The binder covers a stretch of a mechanosensitive ion channel domain-containing protein from Thiobacillus sp.: one face of a helix, the long loop that follows, and a short helix beyond. The binder is a 93-residue minibinder whose first helix lies against all three, while its last strand pairs with the far end of the loop.

Target sequence: MNRRLDIEVGVAYGSDPAQVVALLKRVIAATPDVAQHPEPTVLFLRLGASSLDFSVRACTHDFSNWANVRSDLMTRIYAALNEAGIEIPFPQQDLHLRSVSEQAAAMLATPRPTADES

Starting binder: GLEARAVAIARQIAYIIAQRNGLVPDGRATVEARDERDHDRDRLRVTVRQRLRGDPDRAPPEYRANFDVTITVYYYEGRPGPDVDISVERRDQ

Co-folded model of the target and the binder:
């Protein structure tokens, strides 16, 4: 029995939705533990409050290990977005930051890489 | 569910830290989730740990070390948004 994976991915406004969809499809096709049937789906869900939102919907044959398959797929998606220069925006949800370590604050304050190319 | 949302938030923050600093995930993230009772209120505590390493093709030398990112997300009963702790520690391994 196949286990369903549903992953939501948010990218920064200014990104090309067609590029993101194509990239996500390539990542799924290259991921060995993702079932090819039923065929995976990538959807551009919405113009979100602070991100363009996409859904990756797929299945895995590995029912007992689906969390690891989901984690591997997320890691591969991150790598592909990073390689393509597609920015992942900070969550604009109603988050209450309780504590941020000094190292974490420094690393979050680093300017976005594409902003420094010019 | 609520745990899945907490994990998604935590992983997104870890990936932003990685992307801004030329780092890549090093292995799978670990997730610990625990329902807790804080006085008269229930809360969900989700802790995500993700190791990051320097990508030799992109990271400057100061970021070639390993970094442990720990993000703890709390959802309290009856409250709209989570409380979040973010910690990064450099390792020499």
């Amino acid at each position: 029995m196949n286990r369903r994976l549903d992953i939501e991915v948010g990218v920064a406004y200014g990104s090309d939705p067609a590029q993101v969809v194509a990239l996500l499809k390539r990542v799924i096709a290259a991921t060995p533990d993702v079932a090819q049937h039923p065929e995976p789906t990538v959807l551009f869900l919405r113009l979100g409050a602070s991100s363009l939102d996409f859904s990756v919907r797929a299945c895995t044959h590995d029912f007992s290990n689906w969390a690891n398959v989901r984690s591997d797929l997320m890691t591969r998606i991150y790598a592909a977005l990073n390689e393509a220069g597609i920015e992942i925006p900070f969550p604009q949800q109603d988050l209450h930051l309780r504590s941020v370590s000094e190292q974490a604050a420094a690393m979050l304050a680093t300017p976005r890489p594409t902003a420094d190319e010019s | 569910g609520l745990e899945a949302r907490a994990v998604a938030i935590a992983r997104q923050i870890a990936y932003i830290i990685a992307q801004r600093n030329g780092l890549v995930p090093d292995g799978r993230a670990t997730v610990e989730a625990r329902d807790e009772r804080d006085h008269d209120r229930d809360r969900l505590r989700v802790t995500v740990r993700q190791r990051l390493r320097g990508d030799p093709d992109r990271a400057p030398p100061e970021y070639r070390a390993n970094f442990d990112v720990t993000i703890t997300v709390y959802y309290y009963e009856g409250r709209p948004g989570p409380d979040v702790d973010i910690s990064v520690e450099r390792r020499d391994q």

All structures here are predictions, and each mutation's effect is inferred from computation rather than measured.

## Design 1

With p.Ile16His/p.Arg28Tyr, the design ranks better than the start, and both mutations are kept. In the binder's first helix, Ile16 only packs against the target loop; histidine still lies on Pro89 and Phe90 but adds hydrogen bonds to the backbone of Ile88 and Phe90. In a binder loop, Arg28 grazes target Asn68 and Ser71, whereas tyrosine rests on both and hydrogen-bonds to Asn68. Either mutation could account for the gain.

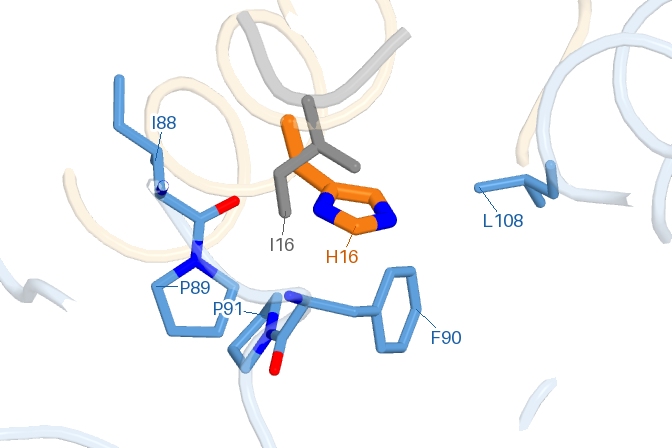
Close-up of p.Ile16His with target Ile88, Pro89 and Phe90, showing the old side chain in gray, the new in orange and the target in blue. Here and below, any dashes link polar atoms that lie close in one sampled model; the description keeps to bonds found in a majority of the models.

## Design 2

The pair p.Ile17Ala/p.Arg58His is predicted to be tolerated, with no gain, and is not carried forward. Alanine gives up most of Ile17's packing on target Met107 and Leu108, suggesting that this contact is dispensable. Binder loop position 58 goes from brushing target Asn82 to no lasting contact.

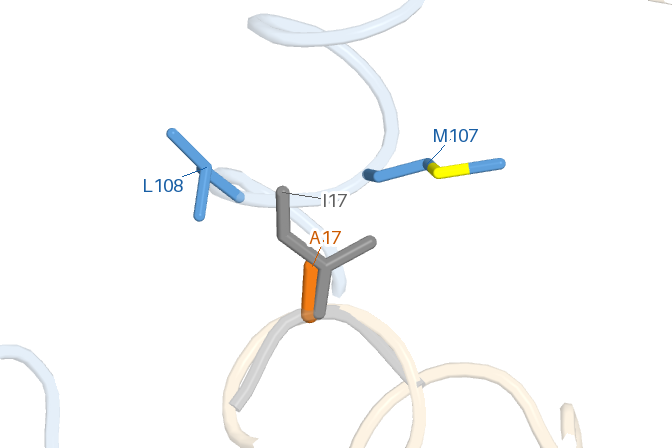
Close-up of p.Ile17Ala with target Met107 and Leu108.

## Design 3

Next, p.Gln12Arg/p.Tyr15Phe ranks better and becomes the best design so far. Like glutamine, Arg12 packs on target Pro91 and bonds to the Pro89 backbone, but the longer side chain trades contact with Gly10 for hydrogen bonds to Ser50 and Ser51. Phe15 covers target Met74, Tyr78 and Ile88 just as tyrosine does. The contacts point toward arginine, though this design cannot separate the two.

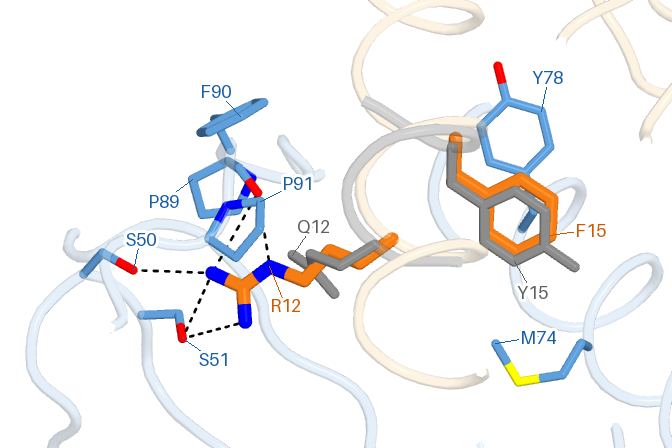
Close-up of p.Gln12Arg/p.Tyr15Phe with target Ser50, Ser51, Met74, Tyr78 and Pro89.

## Design 4

On its own, p.Gln19Trp ranks worse and is dropped. Gln19, in the first helix, hydrogen-bonds to target Tyr78 through its main chain and to the backbone of Ile86 and Ile88. Tryptophan loses these bonds and lies against target Glu87, Arg112 and Pro113. Exposed backbone here seems better served by an amide than by a bulky ring.

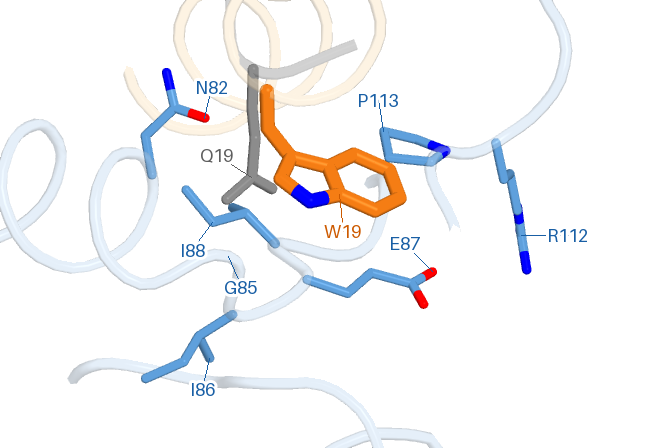
Close-up of p.Gln19Trp with target Ile86, Glu87, Ile88, Arg112 and Pro113.

## Design 5

The combination p.Arg12His/p.Gln19Arg/p.Arg20Ala/p.Tyr28Arg is predicted to be severely damaging and is discarded. The binder can no longer be placed reliably, so its new contacts are unknown. It replaces the binder's links to the target serines, the Ile86 and Ile88 backbone, the Leu108 and Thr110 backbone, and Asn68 all at once, so no single mutation can be blamed.

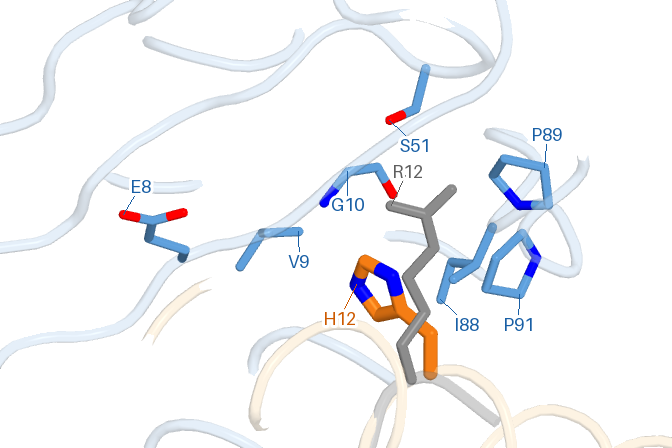
Close-up of p.Arg12His with target Gly10, Ser51, Pro89 and Pro91.

## Design 6

The single mutation p.Gly81Asp is predicted to be advantageous and is kept. In the loop before the binder's last strand, glycine scarcely reaches target Asp94, while aspartate packs against it. Two neighboring acids would normally repel, so the contacts do not readily explain the gain.

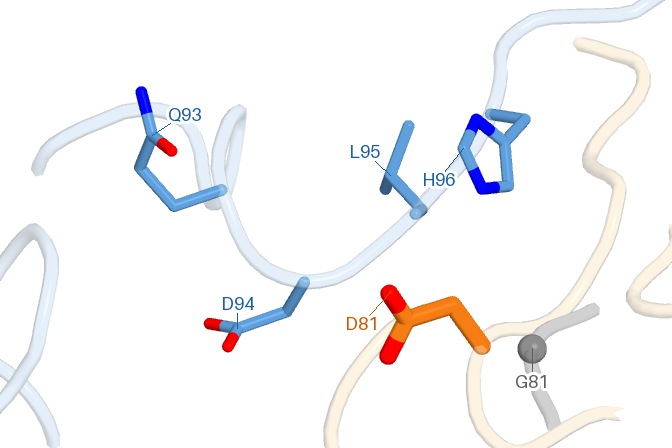
Close-up of p.Gly81Asp with target Gln93, Asp94, Leu95 and His96.

## Design 7

With p.Arg11Trp/p.Phe15Ile/p.Ala18Tyr/p.Asn21Thr, the design ranks worse and is set aside. Trp11 adds target Thr75 to arginine's contact with Met74, but the rest of the helix loses ground. Ile15 no longer reaches Met74, Tyr18 gives up alanine's packing on Tyr78, and Thr21 lacks asparagine's hydrogen bonds to Met107 and Thr110. Binder Gln19 also loses bonds, suggesting a disturbed fit along the helix.

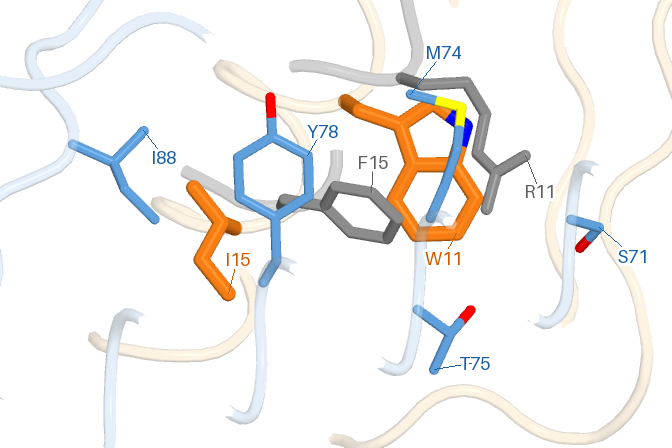
Close-up of p.Arg11Trp/p.Phe15Ile with target Met74, Thr75, Tyr78 and Ile88.

## Design 8

Alone, p.Ser87Asn leaves the ranking about level and is not adopted. On the binder's last strand, serine skims target Ser101 and Ala104, and asparagine packs on Ser101. This peripheral contact appears to add little.

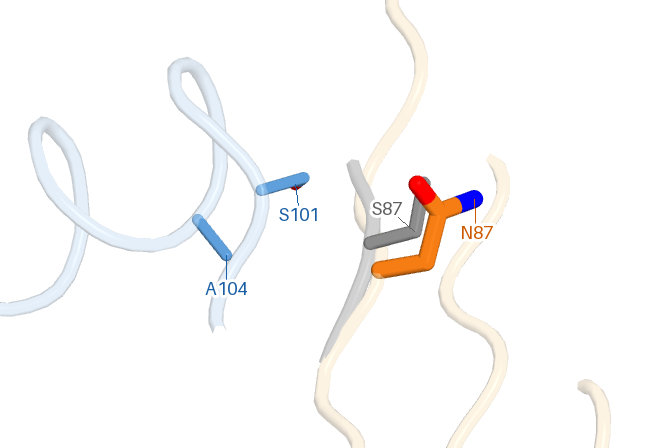
Close-up of p.Ser87Asn with target Ser101 and Ala104.

## Design 9

The mutation p.His16Arg ranks far worse, so histidine stays. Arginine gains a salt bridge with target Glu87 and keeps the bond to the Ile88 backbone, but loses the one to Phe90. The compact histidine ring probably matches this backbone in a way that an added charge pair cannot replace.

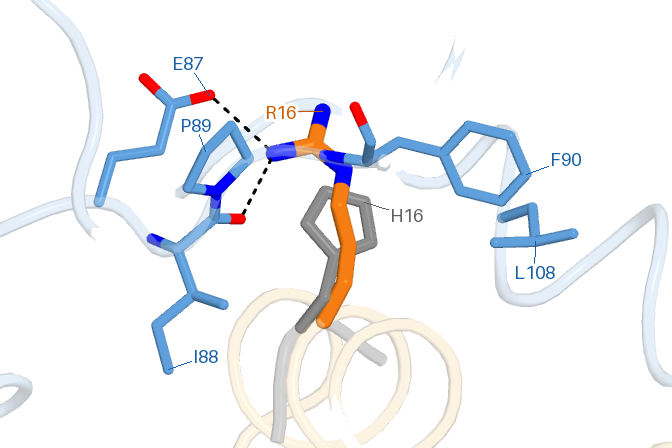
Close-up of p.His16Arg with target Glu87, Ile88, Pro89 and Phe90.

## Design 10

For p.Tyr76His, the ranking is essentially unchanged, and the best design so far stands. Tyrosine, on the binder's fourth strand, only brushes target Arg98, and histidine makes no persistent contact. There seems to be little to lose here.

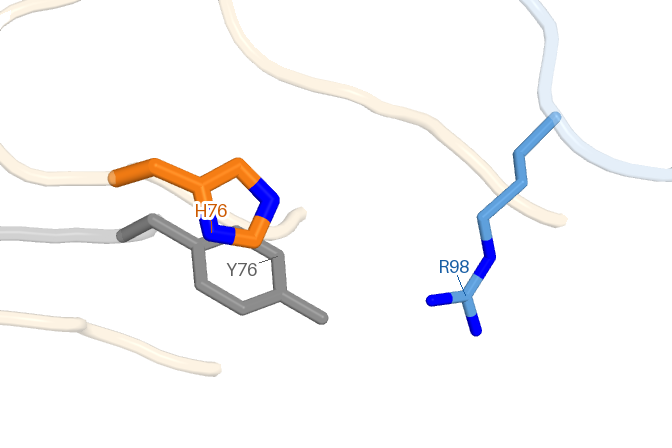
Close-up of p.Tyr76His with target Arg98.

## Design 11

Together, p.His16Trp/p.Pro82Gln are predicted to be strongly damaging and are dropped. Trp16 packs on target Pro89, Phe90 and Leu108 without histidine's backbone bonds, and binder Arg12 loses the target serines. In the binder loop, Gln82 exchanges proline's packing on Leu95 for a main-chain bond to Asp94. Design 9 makes position 16 the likelier cause.

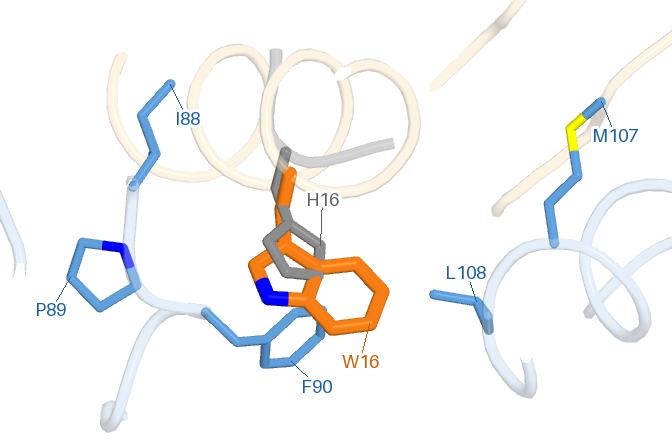
Close-up of p.His16Trp with target Ile88, Pro89, Phe90 and Leu108.

## Design 12

Combining p.Arg12Gln/p.Ser87Asn gives a design that ranks far worse and is not kept. Gln12 returns to the backbone of target Gly10 and gives up Ser50, Ser51 and Ile88, while Asn87 again packs on Ser101. Since p.Ser87Asn alone is neutral, losing arginine's reach most likely explains the drop.

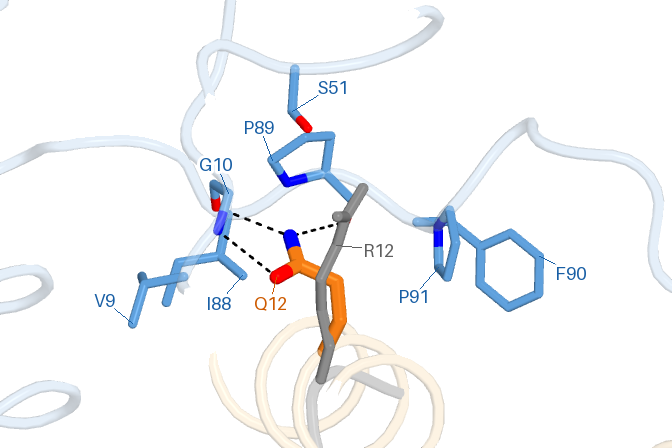
Close-up of p.Arg12Gln with target Gly10, Ser51, Ile88 and Pro89.

## Design 13

The set p.Leu52Phe/p.Tyr74Glu/p.Asp83Gln/p.Ser87Asn ranks better, and all four mutations are carried forward. On the binder's fourth strand, Glu74 replaces tyrosine's hydrogen bond and packing on target Arg98 with a salt bridge. Gln83 packs on Arg98 as aspartate does, Asn87 hardly meets Ser101, and position 52 has no stable target contact before or after. The charge pair is a plausible reason for the gain, but is not tested alone.

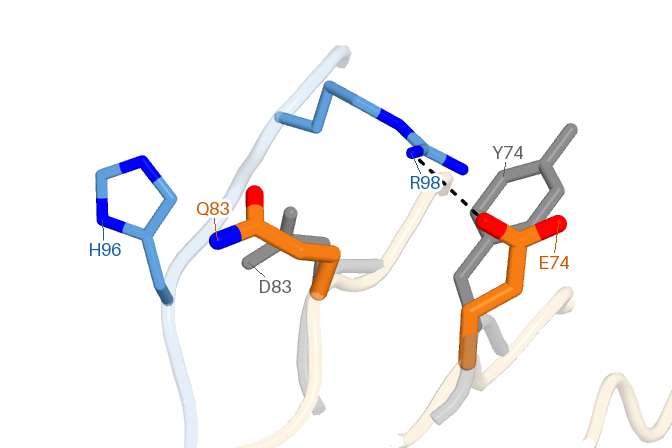
Close-up of p.Asp83Gln/p.Tyr74Glu with target His96 and Arg98.

## Design 14

With p.Ile13Met/p.Phe67Gly, the design ranks far worse and is discarded. No dependable binding pose emerges. Beforehand, binder Ile13 packs on target Phe90 and Pro91, and Phe67 on Gln103 and Met107. Glycine removes that aromatic cover and may destabilize the fourth strand, though methionine could contribute too.

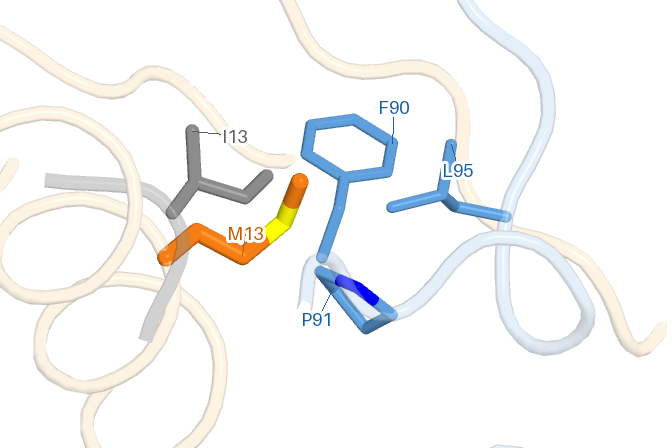
Close-up of p.Ile13Met, laid onto the earlier design's pose, with target Phe90, Pro91 and Leu95.

## Design 15

The mutations p.Ala18Gly/p.Gln19Thr/p.Glu74Gln/p.Gln83Lys are predicted to be highly damaging and are not kept. The binder's placement is uncertain, so only the old contacts offer clues. Glycine removes Ala18's methyl group from target Tyr78, and threonine is probably too short for Gln19's backbone bonds. Near target Arg98, the binder loses an acid and gains a potentially repulsive lysine.

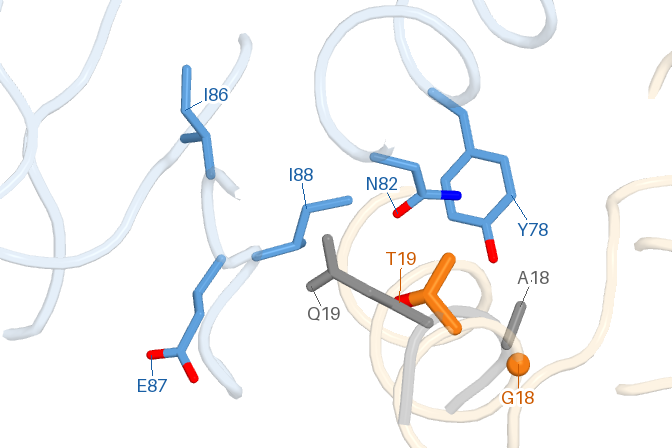
Close-up of p.Gln19Thr/p.Ala18Gly, laid onto the earlier design's pose, with target Tyr78, Ile86 and Ile88.

## Design 16

Restoring two starting residues, p.Phe15Tyr/p.Tyr28Arg ranks far worse and is dropped. Tyr15 packs on target Met74 and Tyr78 as phenylalanine does, but Arg28 leaves Asn68 and Ser71 for Ala67. Binder Arg12 also loses its bonds to Ser50 and Pro89. At least one of the replaced rings evidently matters.

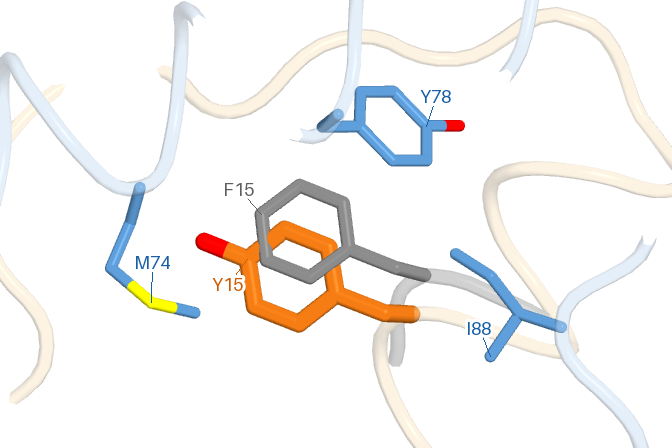
Close-up of p.Phe15Tyr with target Met74, Tyr78 and Ile88.

## Design 17

For p.Val7Glu/p.Arg12Gln/p.Phe15His/p.His16Ile, the predicted damage is large, and none is adopted. Glu7 forms a salt bridge with target Arg70, where valine has no regular contact. However, Gln12 keeps only Pro91, losing arginine's hydrogen bonds and its salt bridge with Asp53. His15 loses Met74, and Ile16 packs without bonding to the backbone. These losses appear to outweigh the new charge pair.

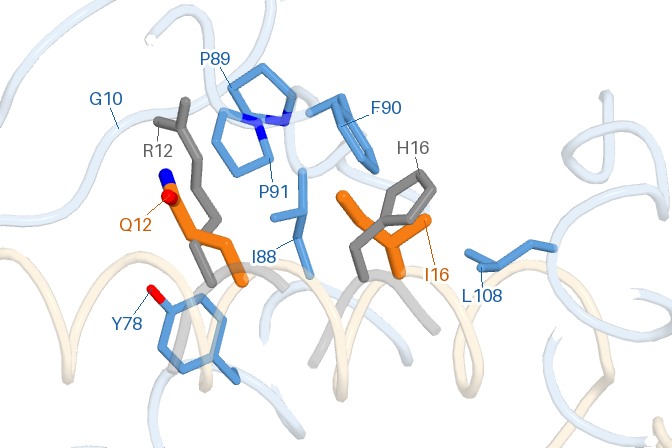
Close-up of p.Arg12Gln/p.His16Ile with target Gly10, Ile88, Pro89, Phe90 and Pro91.

## Design 18

By itself, p.Asp85Ala ranks worse, so aspartate is retained. On the binder's last strand, Asp85 forms a salt bridge with target Arg98 and hydrogen-bonds to Ser99; alanine merely grazes Ser99. The carboxylate likely reinforces the strand pairing, although binder Arg12 also loses contacts in this model.

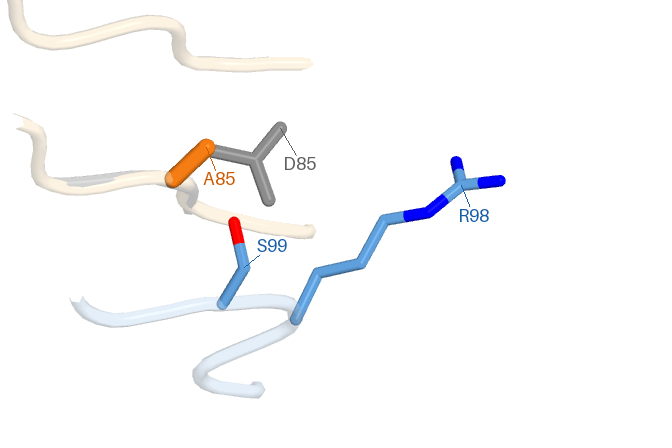
Close-up of p.Asp85Ala with target Arg98 and Ser99.

## Design 19

The pair p.Arg12Ala/p.Phe67Tyr ranks far worse and is not carried forward. Ala12 touches only target Pro91, giving up arginine's whole polar network, while Tyr67 keeps phenylalanine's packing on Gln103 and Met107. As in design 12, losing arginine is the probable cause.

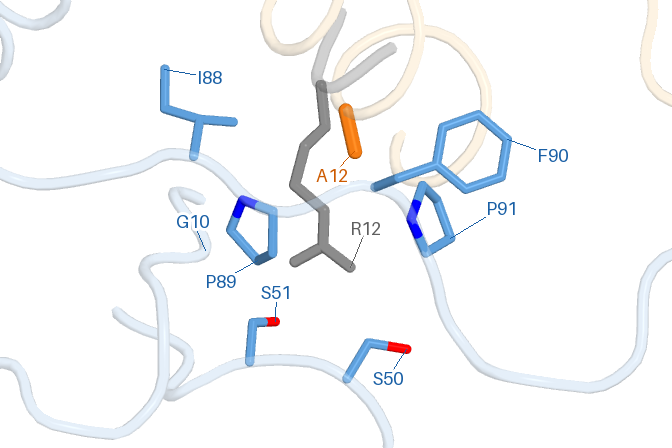
Close-up of p.Arg12Ala with target Ser50, Ser51, Pro89 and Pro91.

## What the predictions favor

Design 13 is the best overall. It ranks far better than the start and has a confidently predicted interface.

Final binder: GLEARAVAIARRIAFHIAQRNGLVPDGYATVEARDERDHDRDRLRVTVRQRFRGDPDRAPPEYRANFDVTITVEYYEGRPDPQVDINVERRDQ

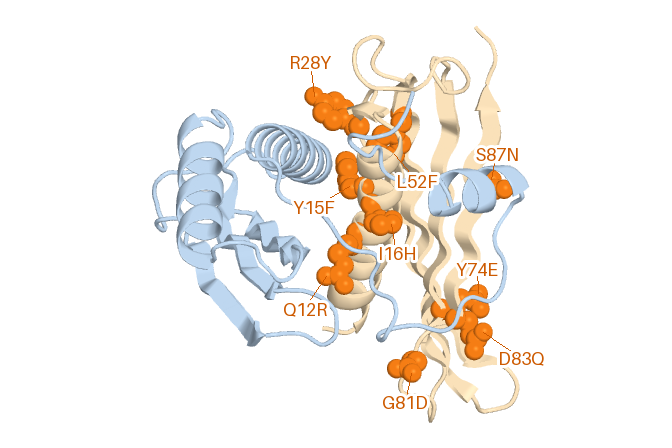
The whole final complex, with the target in pale blue, the binder in pale orange and side chains that differ from the start as orange spheres.

The predictions favor a binder helix that hydrogen-bonds to the target's exposed backbone from Ile86 to Phe90, using histidine at position 16 and glutamine at 19. Position 12 is best served by arginine, which reaches target Ser50, Ser51 and Asp53. Along the last strand, main-chain pairing with target His96 to Ser101 is backed by acids facing Arg98: aspartate at 85 and, less certainly, glutamate at 74. Aspartate at 81 is also favored, for unclear reasons.

On evidence from combined mutations only, the predictions prefer phenylalanine at 15 over target Met74 and Tyr78, alanine at 18 against Tyr78, tyrosine at 28 on Asn68 and Ser71, and phenylalanine at 67 on Met107. Binder positions 17, 58, 76 and 87 accept the changes tried. The things to avoid are shorter side chains at 12, arginine or tryptophan at 16, tryptophan at 19, and removing the acid at 85. Extra packing or a new salt bridge is not predicted to make up for lost hydrogen bonds to the target's backbone.